An exposed edge of a β-sheet poses a particular chemical problem. Its backbone offers hydrogen bonds to almost any strand, so a selective partner must also fit the nonpolar and charged side chains nearby. Here a 68-residue minibinder faced such a site on a STY4528 family pathogenicity island replication protein from Pasteurellaceae. All structures and outcomes were predicted by computation and judged at the interface, not measured.

Target sequence: MNKQIINIQTEVARKKLIEKVEQKNELEKNLFQGLLYVGNRHETVPLRLLTDQYLTPRAKTAWQLIKLNAYQFQGSVFPSYEELSLWLSDRAFQGKTVSRKVVSQTLLILRLTRWLTLCETVRNAHGQVLGNVYIMNDEPLSLTDAIQLNSDYLRIVEKAALHKDPLVRDIASAIITRILEHKDQLWHFISHIGVIKERYKHHKDSVVIEKNSY

Starting binder: GDHAVINLSDPEAAVAAVARFVRRVPSSEGANLESPIRLVAKLAPYYERRDPDAADRLRAILRELRSS

Structure prediction before any mutation:
């Protein structure tokens, strides 16, 4: 047994640790077995997510799966594009995925609506990206909190109002409209979004012209 | 690189996630700690009134990073 005391090596130590956990868990299972076998794990869903008019059904599903994935692994791991592409597919049961473009647009919608925030890109000493850190909450972050956690938020919304995809453009434009409706509360932020105001003005005039054309 | 997500509605899990992610930044290569410092420095104020214990723990991580 002295070999096992020194046995911190990879597979042997791991196997022995698993055996100890299983023995302890068997006793604890007998004491708490009813809790362990009550049924499938269930998650709460924020009512605000389900009713958010700025989210597509796919975006609502993506948010829930990102939350589940982070909680399940204790490491708060953000799912890969590959995982998301399968999870968001209408034909996942056949192994079919949605495109990387669909995944990217879904995540952009979550970021525009502040259900997801890119907070930091963490780098090593050589400047290489180690990873992005995203933030989520059981409600959309307030505009103030979103800007404090990501100073690029307003620039991202401004760029999305010029996006190739009309759904993304329309969502971004609607968000700009709501931001401008609260200008008194956002004066020190609004001073830097004058370009957004001009683009909102042009977008509003275009919508009126289209309606008048028919 | 792997991407992380921090759920602010669970302060205990959020602090733990920050600690794990920050430890992945290697210091043995002449560390660039600016990004981890900015991350923690931004998150701690969010919790000051919402969960003061979480804010205190994040500030402790921040002090450790700045002393490195």
């Amino acid at each position: 047994m002295n070999k096992q005391i020194i046995n911190i090596q990879t597979e042997v130590a791991r196997k022995k640790l698993i055996e100890k956990v299983e023995q302890k868990n068997e006793l604890e299972k007998n004491l708490f077995q009813g809790l362990l076998y009550v049924g499938n794990r269930h998650e709460t869903v924020p009512l605000r997510l389900l009713t958010d008019q700025y989210l597509t059904p796919r975006a609502k599903t993506a948010w829930q799966l990102i939350k589940l994935n982070a909680y399940q692994f204790q490491g708060s791991v953000f799912p890969s594009y590959e995982e998301l592409s399968l999870w968001l597919s209408d034909r996942a049961f056949q192994g079919k995925t949605v495109s990387r473009k669909v995944v990217s647009q879904t995540l952009l919608i979550l970021r525009l609506t502040r259900w997801l925030t890119l907070c930091e890109t963490v780098r090593n000493a050589h400047g290489q990206v180690l990873g992005n850190v995203y933030i989520m909450n059981d409600e959309p972050l307030s505009l103030t909190d979103a800007i404090q956690l990501n100073s690029d938020y307003l620039r991202i919304v401004e760029k999305a109002a010029l996006h190739k995809d009309p759904l993304v453009r329309d969502i971004a434009s609607a968000i700009i409209t709501r931001i401008l409706e609260h200008k008194d509360q956002l004066w020190h932020f609004i001073s830097h979004i004058g370009v957004i105001k001009e683009r909102y003005k042009h977008h509003k005039d275009s919508v009126v012209i289209e309606k008048n054309s028919y | 690189g792997d991407h992380a997500v921090i759920n602010l509605s669970d302060p205990e899990a959020a602090v733990a996630a920050v600690a794990r992610f920050v430890r992945r930044v290697p210091s043995s290569e002449g560390a660039n700690l600016e990004s981890p410092i900015r991350l923690v420095a931004k998150l701690a104020p969010y919790y000051e009134r919402r969960d003061p214990d979480a804010a205190d723990r994040l500030r402790a991580i921040l002090r450790e990073l700045r002393s490195s």

The binder's N-terminal strand paired with the target backbone between L130 and M136, and its first two helices covered the neighboring side chains. Each round made replacements in the best design so far, called the reference.

## Round 1: Strand and helices

Replacements I6V in the strand, R24N in helix 1 and K42S in helix 2 ranked far lower, and no reliable complex could be modelled. Binder I6 had rested against target V133 and I135, while R24 only grazed L130. K42 had formed a salt bridge with target E120 and hydrogen bonds to the C119 and L149 backbones. Serine is too short and uncharged to do this, making K42S a plausible but unisolated cause.

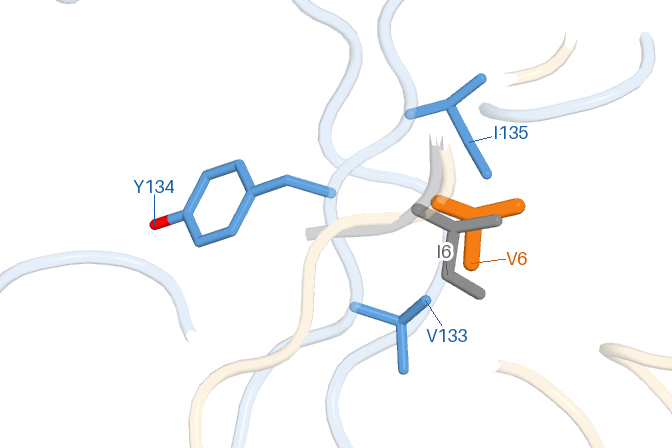
I6V beside target V133, Y134 and I135, with the old side chain gray, the new one orange and target residues blue. Here and below, any dashes link polar atoms that lie close in one sampled model; the text counts only contacts that most of the models share.

## Round 2: Leucine and phenylalanine

L8A, in the loop after the strand, and F21Y, in helix 1, weakened the modelled interaction. Alanine kept the backbone bond to target M136 but lost leucine's contact with I135. Tyrosine still lay against target V122 and V133. Lost nonpolar contact may explain the result, although the added hydroxyl could also have carried a cost.

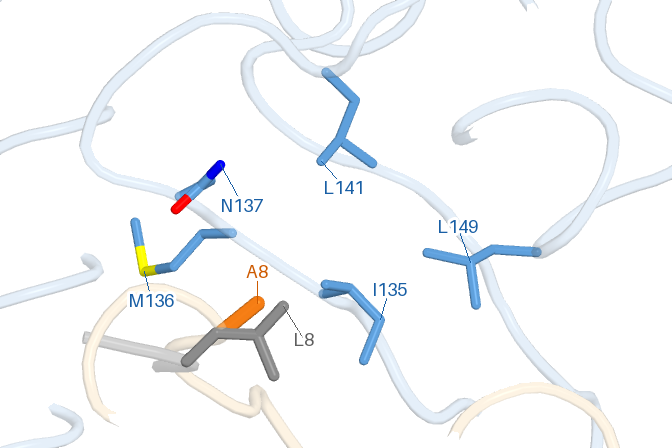
L8A with target I135, M136, N137, L141 and L149.

## Round 3: Two conservative replacements

I6V together with Y47F in helix 2 was predicted to stabilize the complex. Valine, well suited to strands, kept the backbone bonds to target Y134 and M136 and the contact with I135, but lost V133. Neither residue at position 47 steadily touched the target. Elsewhere, binder D10 gained a salt bridge with target K20, and binder A16 and A19 met target A13 and T10. Neither replacement could be credited alone, and both entered the reference.

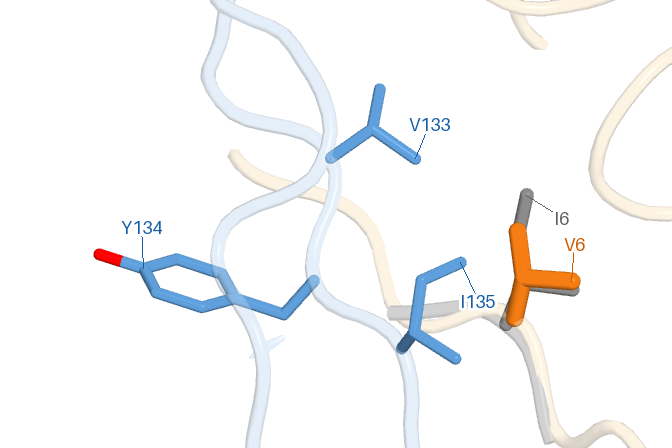
I6V near target V133, Y134 and I135, with the old binder overlaid on the new pose.

## Round 4: Helices 1 and 3

With V15Q in helix 1 and D53E and R57W in helix 3, predicted affinity was much lower. Binder D53 had formed a salt bridge with target K16, and R57 a hydrogen bond with target Q9; neither replacement preserved its predecessor's bond. Position 15 made only glancing contact either way. The binder shifted and lost the bridge from its D10 to target K20, suggesting that these polar contacts had helped hold the pose.

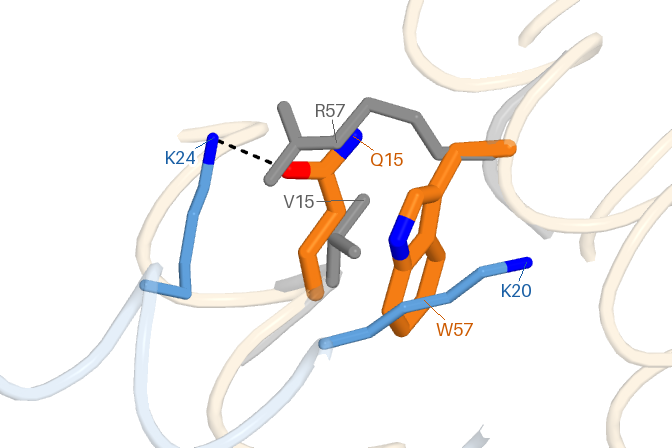
R57W and V15Q with target K20 and K24, the old binder overlaid on the new pose.

## Round 5: Arginine and serine

R20N in helix 1 and S67A in helix 3 ranked lower. Binder R20 had hydrogen-bonded to the backbone of target Q74, whereas the shorter asparagine merely brushed Q74 and T10. Position 67 had no lasting contact in either form, so the loss of arginine's reach was the likelier explanation.

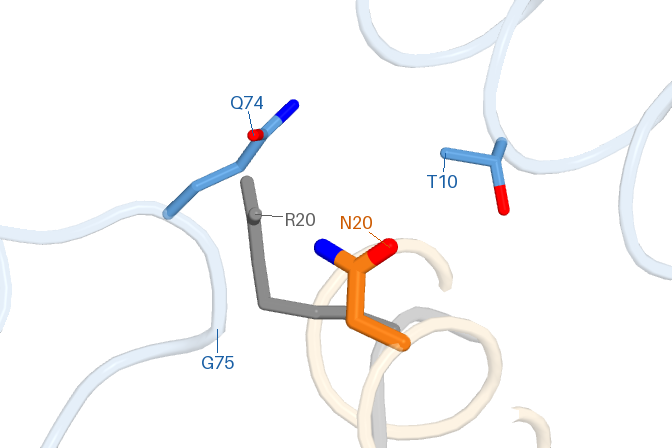
R20N with target T10, Q74 and G75.

## Round 6: Position 31

A31V, alone in helix 2, was predicted to destabilize the complex. Valine made fuller contact with target A125, but binder A19, L33 and L43 lost contact with target T10, M1 and I135, respectively. The local gain apparently came at the expense of the wider fit.

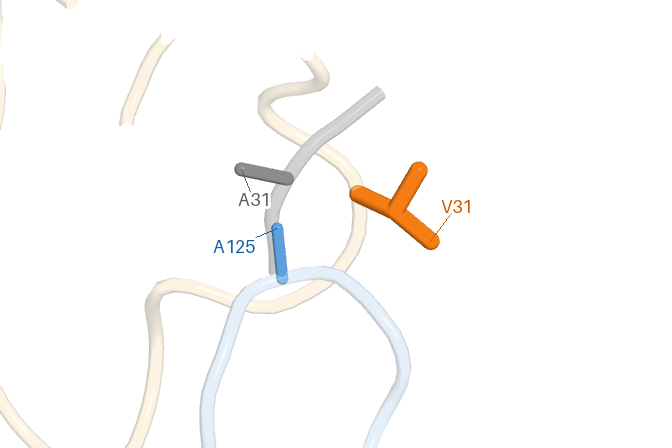
A31V beside target A125, with the old binder overlaid on the new pose.

## Round 7: The start of the strand

The modelled interaction grew stronger with D2I. In the reference, aspartate had only skimmed target L130 and G131; isoleucine formed backbone hydrogen bonds with L130 and N132. Since these bonds do not involve the side chain, the benefit probably reflected the preference of β-branched residues for an extended strand. The pose shifted: binder A4 met target V133, V5 exchanged its backbone partner S76 for G75, and H3 lost its backbone bond to F78. D2I was carried forward.

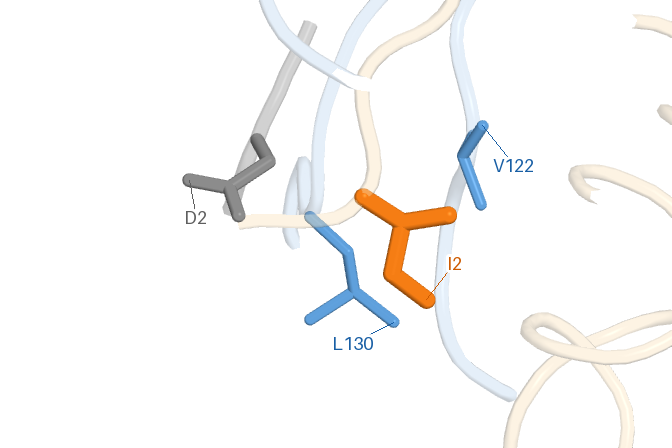
D2I with target V122 and L130, the old binder overlaid on the new pose.

## Round 8: Position 31 in the shifted pose

A31V, made on the new reference, left predicted affinity about the same. Alanine had lightly touched target R123, N124 and L130, and valine found no regular partner. The contrast with round 6 suggested that its effect depended on the pose. Alanine was retained.

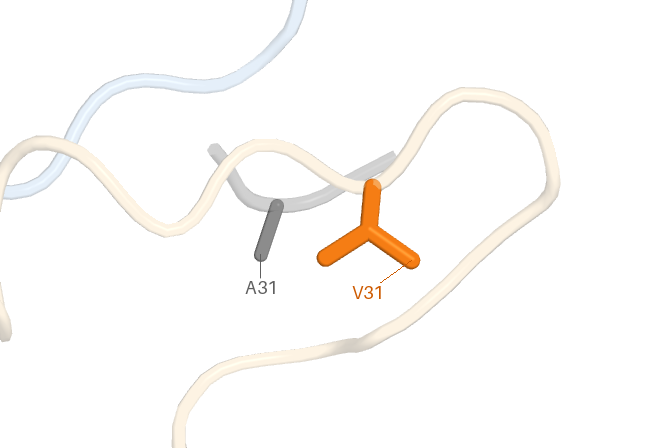
A31V, with the old binder overlaid on the new pose and no target residue close enough to draw.

## Round 9: Three nonpolar positions

The combination of I2T, F21L and helix 2 replacement L43F ranked far lower. Threonine, though also β-branched, kept the backbone bond to target L130 but not to N132. Leucine at 21 reached target V133 but no longer V122, and phenylalanine at 43 contacted C119 and I135 instead of L149. Looser strand pairing and disturbed nonpolar packing may both have contributed.

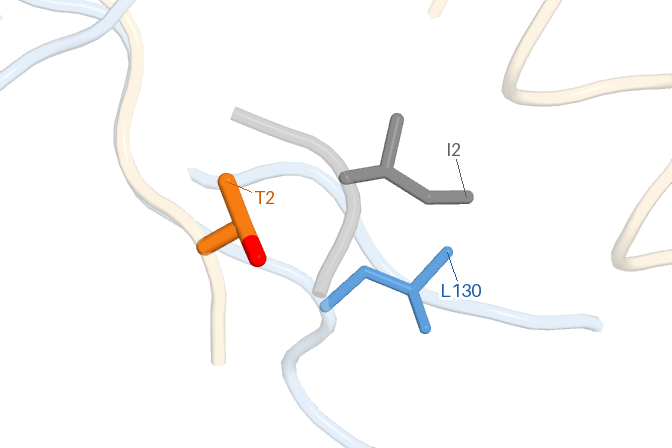
I2T beside target L130, with the old binder overlaid on the new pose.

## Round 10: A loop proline

E29P, in the loop before helix 2, made no appreciable difference to the ranking. Glutamate had been only in marginal contact with target N124, and proline had no consistent contact. This peripheral position seemed to tolerate losing charge and flexibility. The reference stood.

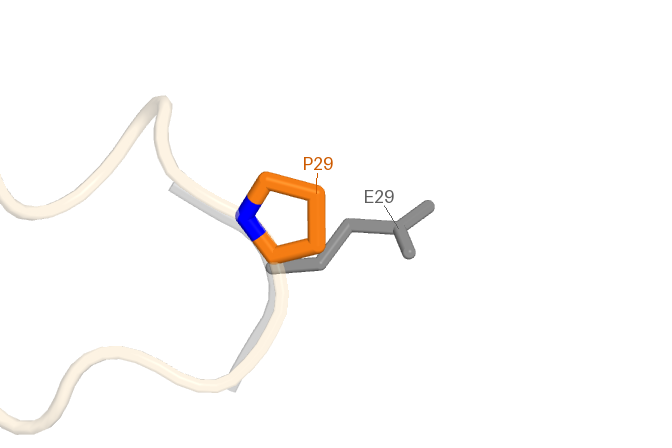
E29P, with no target residue close enough to draw.

## Round 11: Two sites in helix 2

A31V paired with L43N ranked far lower, and the prediction yielded no trustworthy pose. Because A31V alone had been neutral on this reference, the evidence pointed to L43N. Leucine had lain against target L149; a polar amide probably suited that nonpolar setting poorly and may also have weakened the helix.

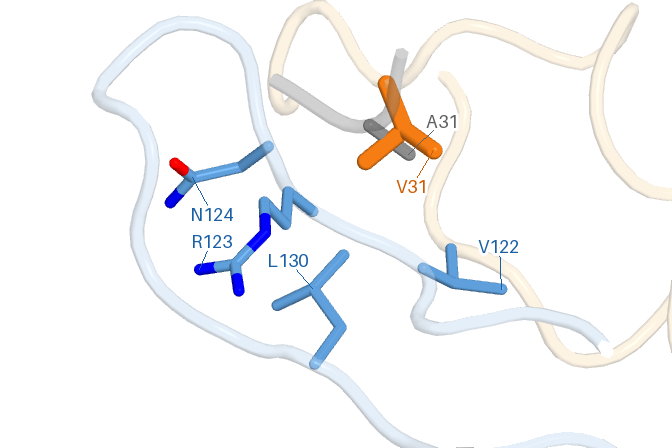
A31V with target V122, R123, N124 and L130.

## Round 12: Positions 20, 21 and 31

R20Q, F21K and A31Y greatly weakened the modelled interaction. Positions 20 and 31 made only light contacts before and after. The clearest change was at 21, where phenylalanine had covered target V122 and V133 but lysine just grazed S76 and V77. Binder I2 also lost its bond to target N132. Putting a charge on the nonpolar patch was the likeliest cause, though it was not tested alone.

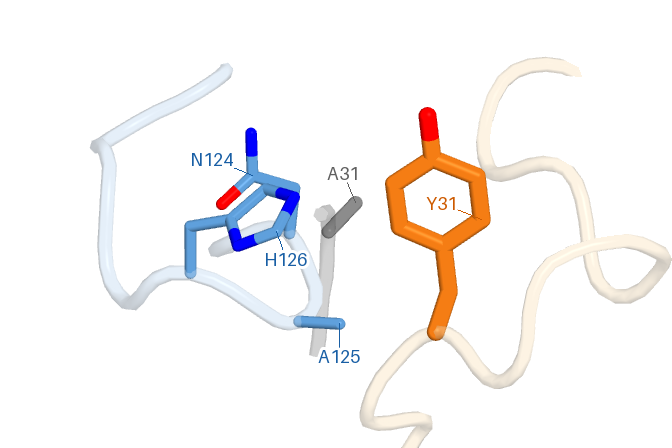
A31Y with target N124, A125 and H126, the old binder overlaid on the new pose.

## Round 13: A serine and two prolines

Predicted affinity was higher with S28Q in the loop and P36L and P45N in helix 2. Positions 28 and 45 lost faint contacts with target L130 and Q148, and L36 only brushed V122. Binder L39 gained contact with target E120, while V6 lost I135. These contacts did not explain the gain; removing prolines, which lack a backbone NH, may have steadied the helix. All three replacements joined the reference.

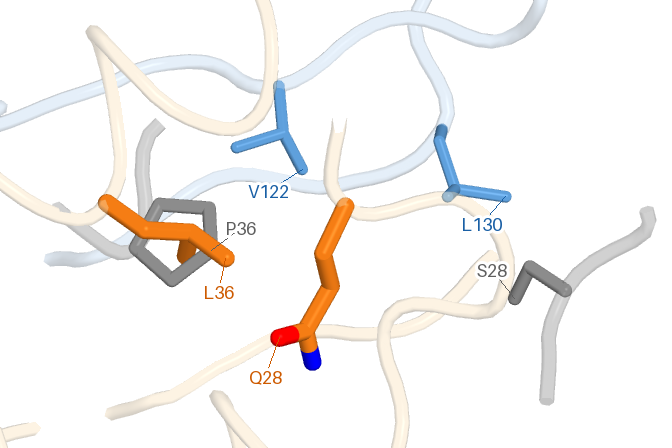
P36L and S28Q with target V122 and L130.

## Round 14: Three small polar residues

S9L in the loop after the strand, with N32R and S35T in helix 2, was predicted to destabilize the complex substantially. Each added contact: L9 with target N137, R32 with R123 and N124, and T35 with E120. However, position 9 lost its backbone hydrogen bond to N137, and binder R24 lost its bond to the target S76 backbone. Those losses, or placing arginine against target R123, may have outweighed the extra contact.

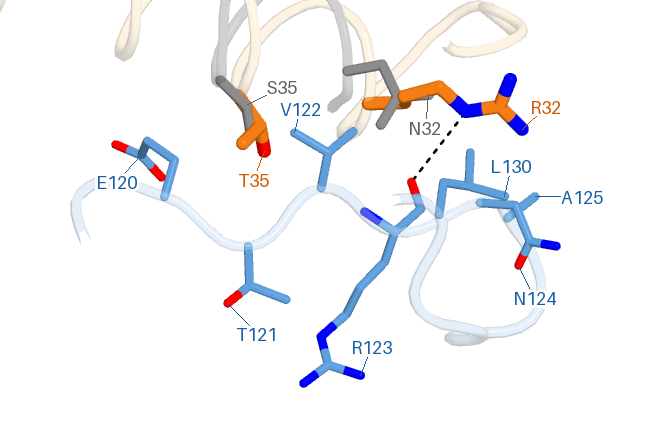
N32R and S35T with target E120, T121, V122, R123, N124, A125 and L130.

## Round 15: Valine and alanine in helix 2

A31V with I37A ranked lower. Valine gained contact with target L130, while position 37 stayed clear of the target and may instead have supported the binder's fold. Binder A4 lost target V133, and V5 returned from G75 to S76, partly reversing the shift of round 7. The responsibility could not be assigned to either replacement.

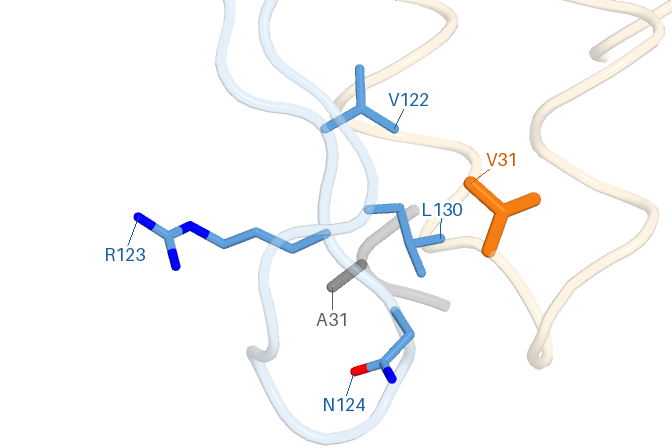
A31V with target V122, R123, N124 and L130, the old binder overlaid on the new pose.

## What the predictions favored

The best design was that of round 13, carrying D2I, I6V, S28Q, P36L, P45N and Y47F. It ranked far higher than the start, with a confidently predicted interface.

Final binder: GIHAVVNLSDPEAAVAAVARFVRRVPSQEGANLESLIRLVAKLANYFERRDPDAADRLRAILRELRSS

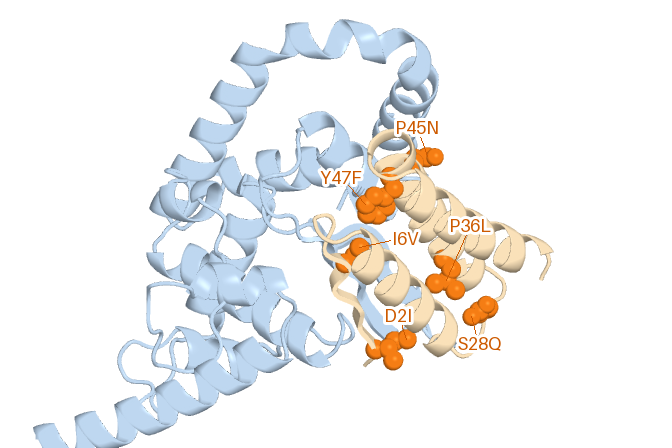
The final complex, with the target pale blue, the binder pale orange and side chains that differ from the start as orange spheres.

The predictions favored a binder strand paired with target L130, N132, Y134 and M136, with isoleucine at position 2, the only replacement to improve the ranking alone, and β-branched residues at 5 and 6. Nonpolar side chains covered the adjoining surface: binder L8 against target I135, F21 against V122 and V133, and L39 against C119 and V133. Leucine was also preferred at 43.

Long basic side chains suited the rim. Binder R38 and K42 paired with target E120, R50 with D145, and R20 and R24 reached the backbone of Q74 and S76.

The models argued against charge at binder position 21, a polar residue at 43, shorter side chains at 8, 20 and 42, and added bulk at 9, 31, 32 and 35, although most of this evidence came from combined replacements. Extra contact was repeatedly no advantage when existing hydrogen bonds or packing were lost with it.